# Mutational analysis of a minibinder against a Roseiflexus single-stranded DNA-binding protein

The starting design was a 78-residue, four-helix minibinder, modelled against the strands and adjoining loops of a single-stranded DNA-binding protein from Roseiflexus. All structures and binding effects described here were computed, and none was tested by experiment.

Target sequence: MAKDLNKVMIIGRLGKDPEMRHTPGGSPVTTFSVATGRQWKDGSGELHEETEWFNVVTWNKLAEICYEHLRKSSRVYIEGRLQTRHWEDQNGVTHYRTEVVASDMIMLDSRVPREPSHYSDEPPYHQPDHRSPARGQQAKDDFVIGDEDIPF

Starting design: GAEKMIEYLKGLSKNELIDMFFIITDSLKMFLKEGISPEMKQMYKEVMDALYELLKEKGDLESFLPYFEEKYNYLFNQ

Predicted structure:
């Protein structure tokens, strides 16, 4: 069996605060978008800019770390794998959704951390479900950060 | 348990509901491989049923709902 490689590495800034969600089983998942930019000049000397957005998904311990420490405009290094979901609509057109399932995150903004934005009207995202705590996972799963800590 | 998750889902946008579909189905597949209690499986089913109705209410999701139904049947009905 050939050994394949699925690795992506990005450096960029968050477009808004991360959002933490929980599965029905209580596992935390934190998602955020990272913007990466590039500039170039065309043959006529006109400046062009592009921004590429990456949807980042983090699970378990990494999800908790990202939610606690990252904020809008945070600069981060993200390492992980691409995962593309697809489905076909009633007209036979295939739709794609690509995410970076992160295995590692490094904060590149070393200034004093800010408190997260707080909206008095927003419901809390961090309430645990009244279901069993996520403690039902193996301790090995709780301490291993990488692709193998991700469900599926 | 399912009641709090369902109430949370009601506050989500269409795109956020699609996000939750993938989150929920990914975690369910893991629990099915590891052995899932009947109570937990029922809770997932209730949440997935509510998610389906919420996505349907968000309008023209005919392209996603057939995919939803396919995954639902695979996960729950074999």
């Amino acid at each position: 069996m050939a050994k394949d490689l699925n690795k992506v590495m990005i450096i960029g800034r968050l477009g808004k605060d991360p959002e933490m969600r929980h599965t029905p089983g209580g596992s935390p998942v934190t998602t955020f978008s990272v913007a990466t930019g590039r500039q170039w000049k065309d043959g006529s000397g006109e400046l062009h800019e592009e921004t590429e957005w990456f949807n980042v998904v983090t699970w378990n311990k990494l999800a908790e770390i990202c939610y606690e420490h990252l904020r809008k405009s945070s600069r981060v290094y993200i390492e992980g794998r691409l995962q593309t979901r697809h489905w076909e609509d009633q007209n036979g057109v295939t739709h794609y959704r690509t995410e970076v399932v992160a295995s590692d995150m490094i904060m590149l903004d070393s200034r004093v951390p800010r408190e997260p934005s707080h909206y008095s009207d927003e419901p809390p995202y961090h309430q645990p479900d009244h279901r069993s705590p996520a403690r039902g996972q193996q301790a090995k799963d709780d301490f291993v950060i990488g692709d193998e800590d991700i469900p599926f | 348990g399912a009641e709090k998750m369902i109430e949370y889902l009601k506050g989500l946008s269409k795109n956020e509901l699609i996000d939750m579909f993938f989150i929920i189905t990914d975690s369910l597949k893991m629990f099915l491989k590891e052995g899932i209690s009947p109570e937990m499986k029922q809770m997932y089913k209730e949440v997935m049923d509510a998610l389906y109705e919420l996505l349907k209410e968000k309008g023209d999701l005919e392209s996603f709902l057939p995919y939803f139904e396919e995954k639902y049947n695979y996960l729950f009905n074999q």

The binder's second helix lay across the target's strands. Binder Glu16, Asp19 and Asp26 formed salt bridges with target Arg21, Arg97 and Arg85, respectively, while binder Met20, Phe22 and Ile23 supplied nonpolar contacts between them. The target's Pro24 loop was surrounded by side chains from the first three helices, and the fourth helix met target Trp87 and Asp89. Each new design was made from, and compared with, the best one so far, called the working design.

## 1. Methionine 20 to isoleucine

Mutation of methionine 20 to isoleucine was predicted to be affinity-reducing. In the second helix, Met20 had rested against target Arg21, but the mutant could not be placed reliably on the target. A flexible methionine may follow the arginine's long side chain better than a shorter, branched residue.

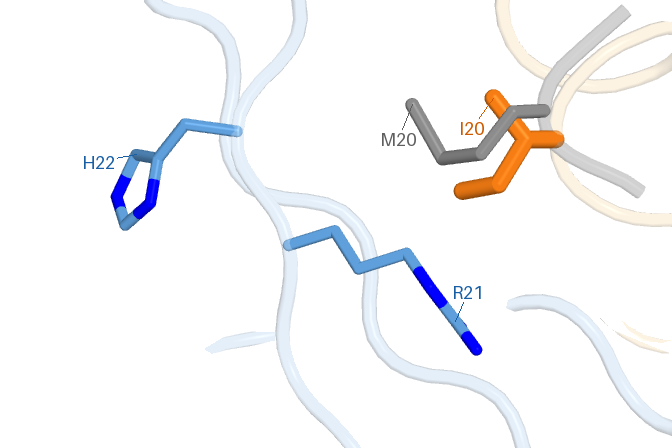
Methionine 20 to isoleucine beside target Arg21 and His22, with the old side chain in gray, the new one in orange and target residues in blue. Throughout, dashed lines are the polar contacts of just the one model drawn; the text goes by what most predictions agree on, which may be fewer bonds.

## 2. Serine 63 to arginine

Changing serine 63 to arginine seemed to diminish predicted affinity. Ser63, in the fourth helix, had touched target Asp89. Although arginine could in principle pair with that carboxylate, no dependable binding mode emerged, perhaps because the site favored a small side chain.

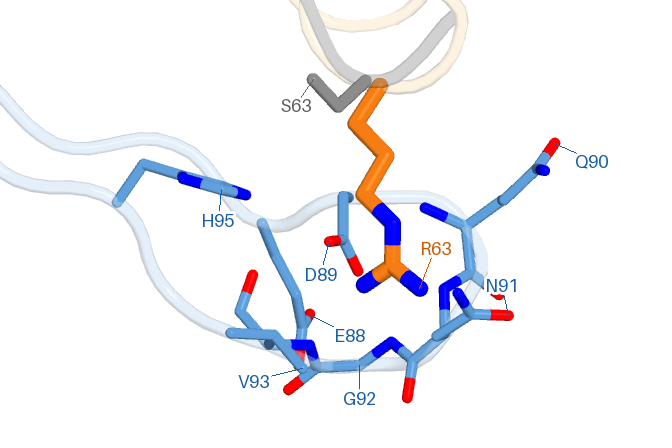
Serine 63 to arginine, overlaid on the earlier pose near target Glu88, Asp89 and Gln90.

## 3. Mutations at positions 1, 44 and 62

Against the working design, glycine 1 to valine, tyrosine 44 to tryptophan and glutamate 62 to tryptophan were together predicted to give a far poorer binder. Tyr44, in the third helix, had contacted target Pro24, whereas Glu62 in the fourth only grazed target Gln90 and the terminal Gly1 had no consistent partner. Crowding around the proline was plausible, but the new placement was uncertain and no mutation was isolated.

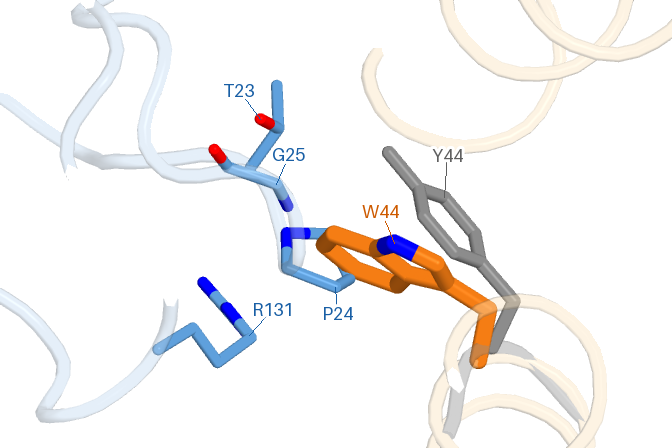
Tyrosine 44 to tryptophan, overlaid on the earlier pose near target Thr23, Pro24 and Gly25.

## 4. Mutations at positions 19, 44 and 63

The combination of aspartate 19 to histidine, tyrosine 44 to phenylalanine and serine 63 to proline was computed to be affinity-reducing. The original residues had met target Arg97, Pro24 and Asp89, respectively; the new contacts could not be established. Histidine removed the charge needed for a salt bridge, phenylalanine lacked a hydroxyl, and proline could have distorted the fourth helix. Any of these might have contributed.

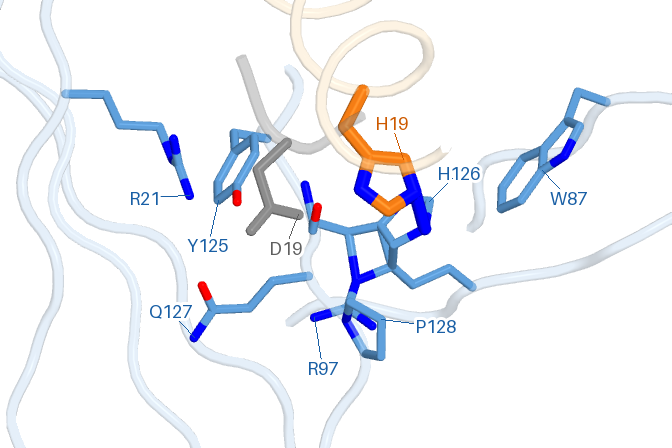
Aspartate 19 to histidine, with target Arg21, Trp87 and Arg97.

## 5. Phenylalanine 64 to leucine

In the model, phenylalanine 64 to leucine appeared to weaken binding. Phe64, in the fourth helix, had leaned against target Trp87. The mutant's position was poorly defined, but leucine, though hydrophobic, probably offered the indole less surface than a ring did.

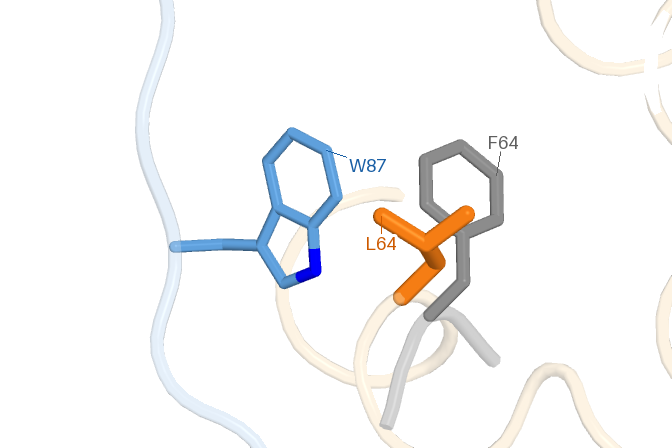
Phenylalanine 64 to leucine beside target Trp87.

## 6. Phenylalanine 64 to isoleucine

Relative to the working design, phenylalanine 64 to isoleucine was predicted to yield a poorer binder. Again, no trustworthy complex was obtained. The two aliphatic replacements together suggested that contact with target Trp87 depended on aromatic size or shape as well as hydrophobicity.

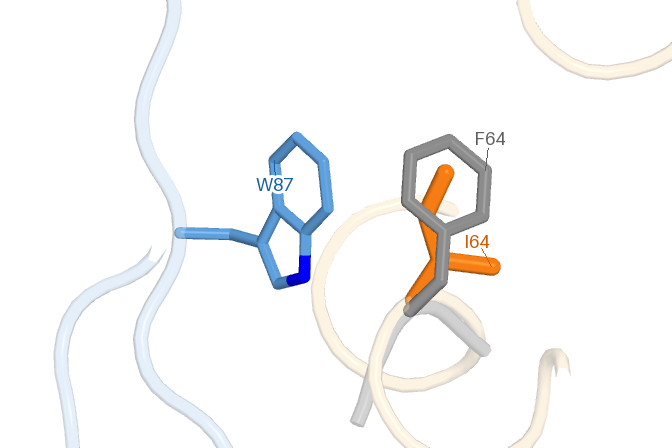
Phenylalanine 64 to isoleucine, overlaid on the earlier pose beside target Trp87.

## 7. Phenylalanine 22 to arginine

The predicted effect of phenylalanine 22 to arginine was a reduction in affinity. From the second helix, Phe22 had nestled among target Arg85, Trp87 and Arg97, an environment suited to an aromatic ring. The mutant found no convincing orientation, possibly because its added positive charge was repelled by those arginines.

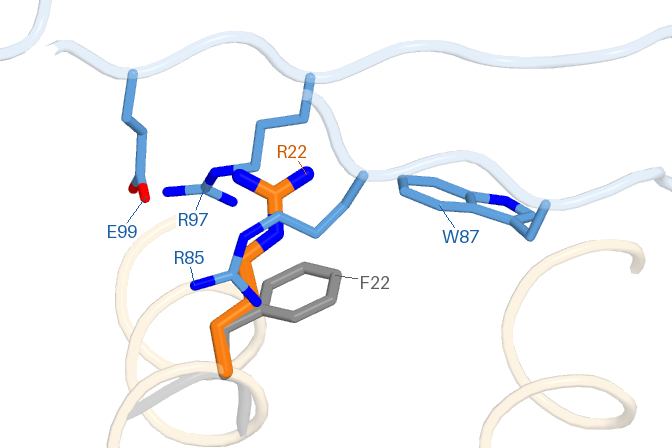
Phenylalanine 22 to arginine, overlaid on the earlier pose among target Arg85, Trp87, Arg97 and Glu99.

## 8. Isoleucine 23 to methionine

Mutating isoleucine 23 to methionine seemed to diminish computed affinity sharply. Ile23 had fitted against target Arg21 and Val29 from the middle of the second helix. The new geometry was unresolved, but so large a loss from a conservative exchange implied that the compact, branched shape mattered.

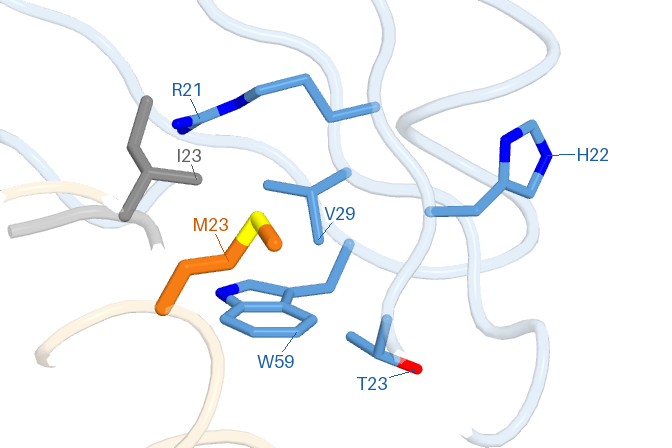
Isoleucine 23 to methionine, with target Arg21, Val29 and Trp59.

## 9. Mutations at positions 15, 20 and 27

Asparagine 15 to isoleucine, methionine 20 to glutamine and serine 27 to asparagine were jointly predicted to give a poorer binder than the working design. Of these second-helix residues, Met20 had contacted target Arg21, Ser27 had contacted target Thr23, and Asn15 had no regular partner. The mutant could not be positioned with confidence. Loss of the methionine may have mattered, as in design 1, but its share could not be separated.

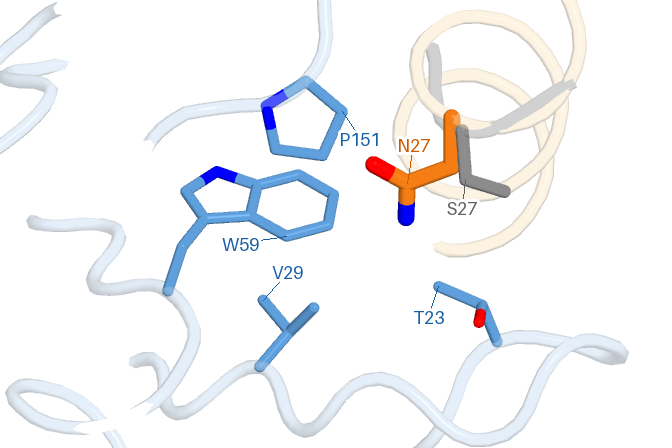
Serine 27 to asparagine, overlaid on the earlier pose near target Thr23, Val29 and Trp59.

## 10. Valine 47 to tryptophan

Valine 47 to tryptophan was computed to be roughly affinity-neutral. Like the valine, this third-helix tryptophan touched target Pro24, but the binder shifted and its Met5 lost contact with target Thr23 and Pro24. Any benefit from the larger ring may thus have been cancelled. The starting sequence remained the working design.

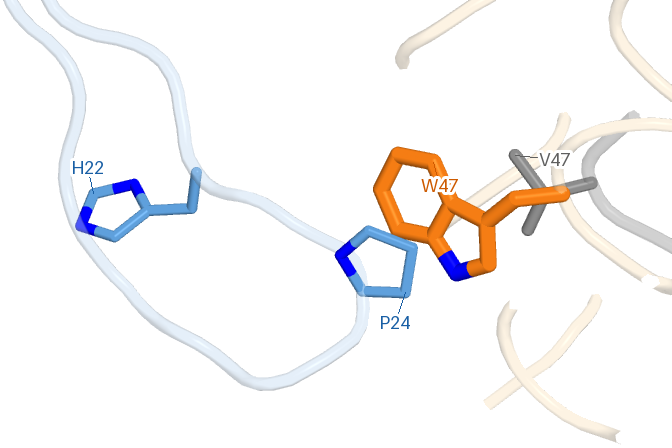
Valine 47 to tryptophan beside target His22 and Pro24.

## 11. Asparagine 15 to aspartate

Changing asparagine 15 to aspartate seemed to enhance predicted affinity. Neither residue, near the start of the second helix, made a persistent target contact, so the contacts did not explain the gain. Longer-range attraction to the target's arginines was one possibility. Asp15 was carried into the working design.

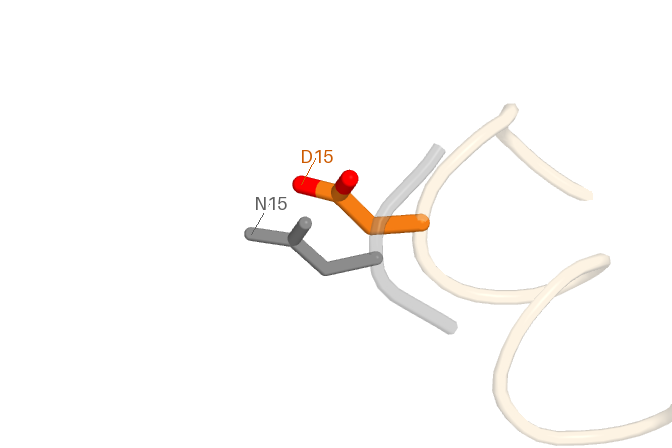
Asparagine 15 to aspartate, with no target residue close enough to be drawn.

## 12. Mutations at positions 22, 23 and 62

Against the updated working design, phenylalanine 22 to tryptophan, isoleucine 23 to methionine and glutamate 62 to leucine were predicted to leave a much poorer binder. Phe22 had engaged target Arg85, Trp87 and Arg97, and Ile23 target Arg21 and Val29, while Glu62 only brushed target Asp89 and Gln90. No reliable arrangement was found for the mutant. Met23 had been strongly unfavorable alone and might have sufficed here, leaving the other mutations' effects unknown.

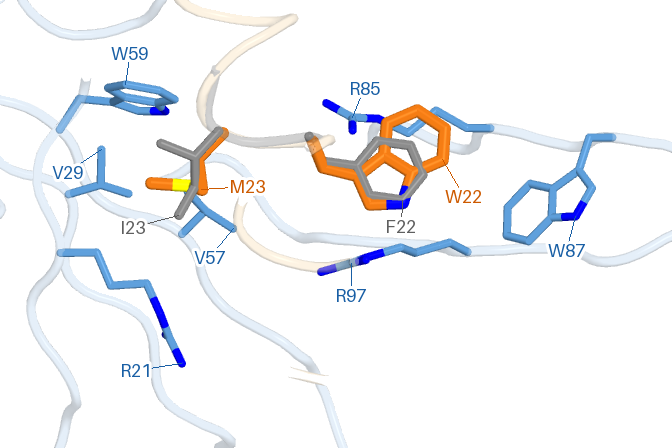
Phenylalanine 22 to tryptophan and isoleucine 23 to methionine, overlaid on the earlier pose near target Arg21, Val29, Arg85, Trp87 and Arg97.

## 13. Methionine 5 to tyrosine

Methionine 5 to tyrosine was predicted to be affinity-enhancing. In the first helix, Met5 had lain against target Thr23 and Pro24. Tyrosine preserved those contacts, extended them to target His22 and formed a hydrogen bond with that residue's backbone. A rigid ring with a polar tip apparently suited a site where exposed backbone adjoined a proline. Tyr5 joined Asp15 in the working design.

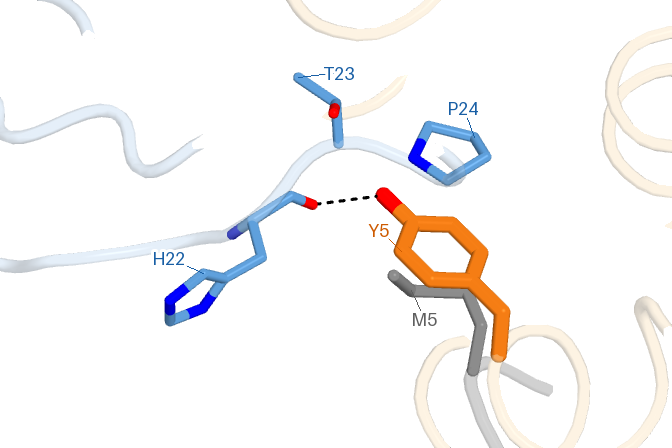
Methionine 5 to tyrosine beside target His22, Thr23 and Pro24.

## 14. Mutations at positions 13, 14 and 71

Together, serine 13 to asparagine, lysine 14 to alanine and lysine 71 to glutamine appeared to strengthen modelled binding. These positions lay in a loop, the second helix and the fourth helix, respectively, and none engaged the target consistently before or after. Contacts therefore offered no explanation, although removing positive charge might have eased approach to an arginine-rich surface. All three mutations were retained, and none could be credited individually.

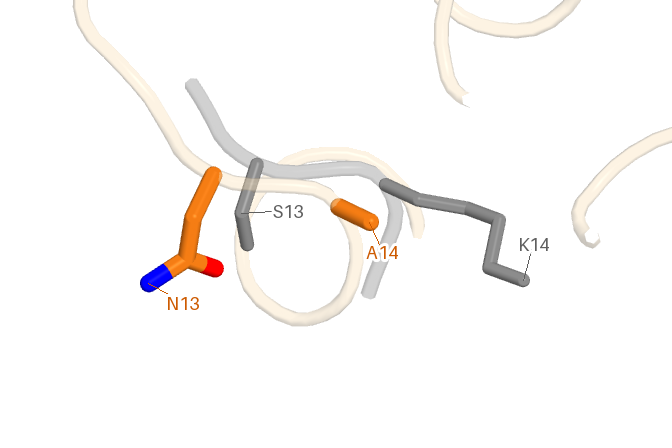
Serine 13 to asparagine and lysine 14 to alanine, with no target residue near enough to be shown.

## 15. Tyrosine 67 to arginine

Compared with the working design, tyrosine 67 to arginine was expected to produce a poorer binder. Tyr67, in the fourth helix, had rested on target Trp87, whereas arginine formed a hydrogen bond to the backbone of target His86. The binder shifted, and its Ser63 gained contact with target Gln90 and hydrogen bonds to the backbone of target Glu88 and Gln90. Binder Asp26 also moved away from the similarly charged target Glu99. These apparent gains seemingly did not compensate for the lost aromatic contact, and Tyr67 was kept.

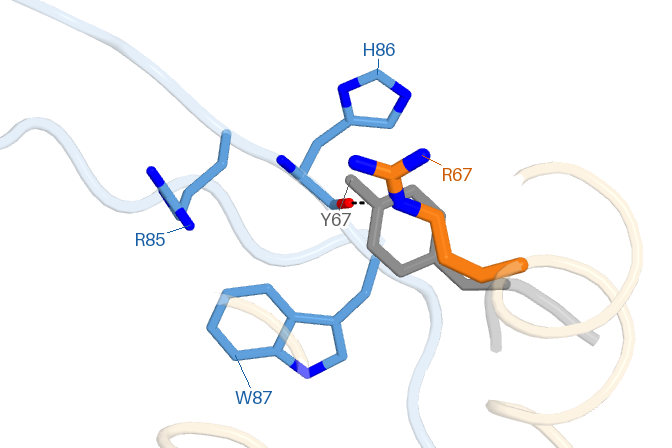
Tyrosine 67 to arginine beside target Arg85, His86 and Trp87.

## 16. Methionine 40 to histidine

The prediction for methionine 40 to histidine was approximately affinity-neutral. Met40, in the third helix, had sat against target Gly25, which histidine scarcely reached. That contact probably contributed little, and the mutation was not carried forward.

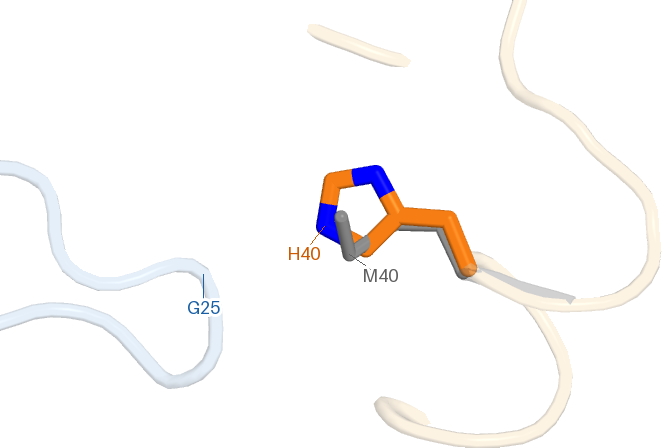
Methionine 40 to histidine near target Gly25, with the old binder overlaid on the new pose.

## 17. Tyrosine 67 to tryptophan

Mutation of tyrosine 67 to tryptophan seemed to lower predicted affinity. The new ring still met target Trp87, and binder Ser63 gained contact with target Gln90, so the contacts did not account for the decline. Read alongside design 15, the result suggested a preference for tyrosine's particular size or hydroxyl. The working design was unchanged.

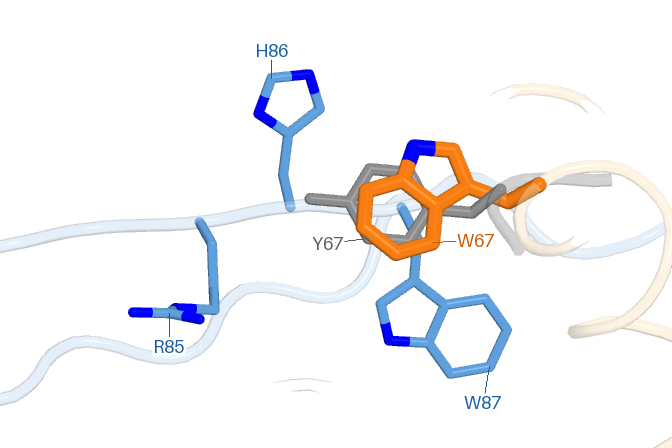
Tyrosine 67 to tryptophan beside target Arg85, His86 and Trp87.

## The final design and the target's preferences

Design 14 was the best overall, with a confidently modelled interface and far better predicted binding than the start. It carried methionine 5 to tyrosine, serine 13 to asparagine, lysine 14 to alanine, asparagine 15 to aspartate and lysine 71 to glutamine.

Final design: GAEKYIEYLKGLNADELIDMFFIITDSLKMFLKEGISPEMKQMYKEVMDALYELLKEKGDLESFLPYFEEQYNYLFNQ

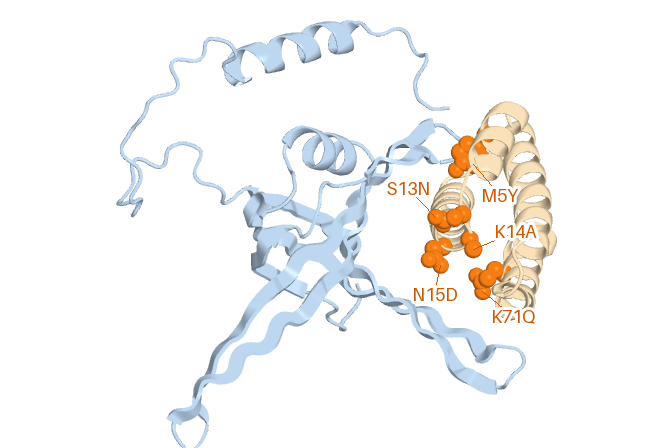
The final complex, with the target in pale blue, the binder in pale orange and side chains that differ from the start as orange spheres.

The predictions favored a second helix that combined closely fitted nonpolar residues with acidic ones. Branched Ile23 suited target Arg21 and Val29, flexible Met20 suited target Arg21, and aromatic Phe22 suited the cluster of target Arg85, Trp87 and Arg97. Binder Asp19 and Asp26 kept their salt bridges to target Arg97 and Arg85, and binder Asp26, Ser27 and Met30 met target Trp59, although none of these positions was varied alone.

On either side, the models preferred particular aromatic residues. Binder Phe64 and Tyr67 lay against target Trp87, with the small Ser63 beside target Asp89. Binder Tyr5 hydrogen-bonded to the backbone of target His22 and joined binder Ile24, Met43, Tyr44 and Val47 around target Pro24. Outside the interface, the favorable designs made the binder more negative, although an electrostatic cause remained an inference.

The predictions argued most strongly against methionine at binder position 23. They also disfavored isoleucine at 20, leucine or isoleucine at 64, tryptophan at 67, and arginine at 22, 63 or 67. Histidine at 40 and tryptophan at 47 were tolerated, but offered no expected gain in affinity.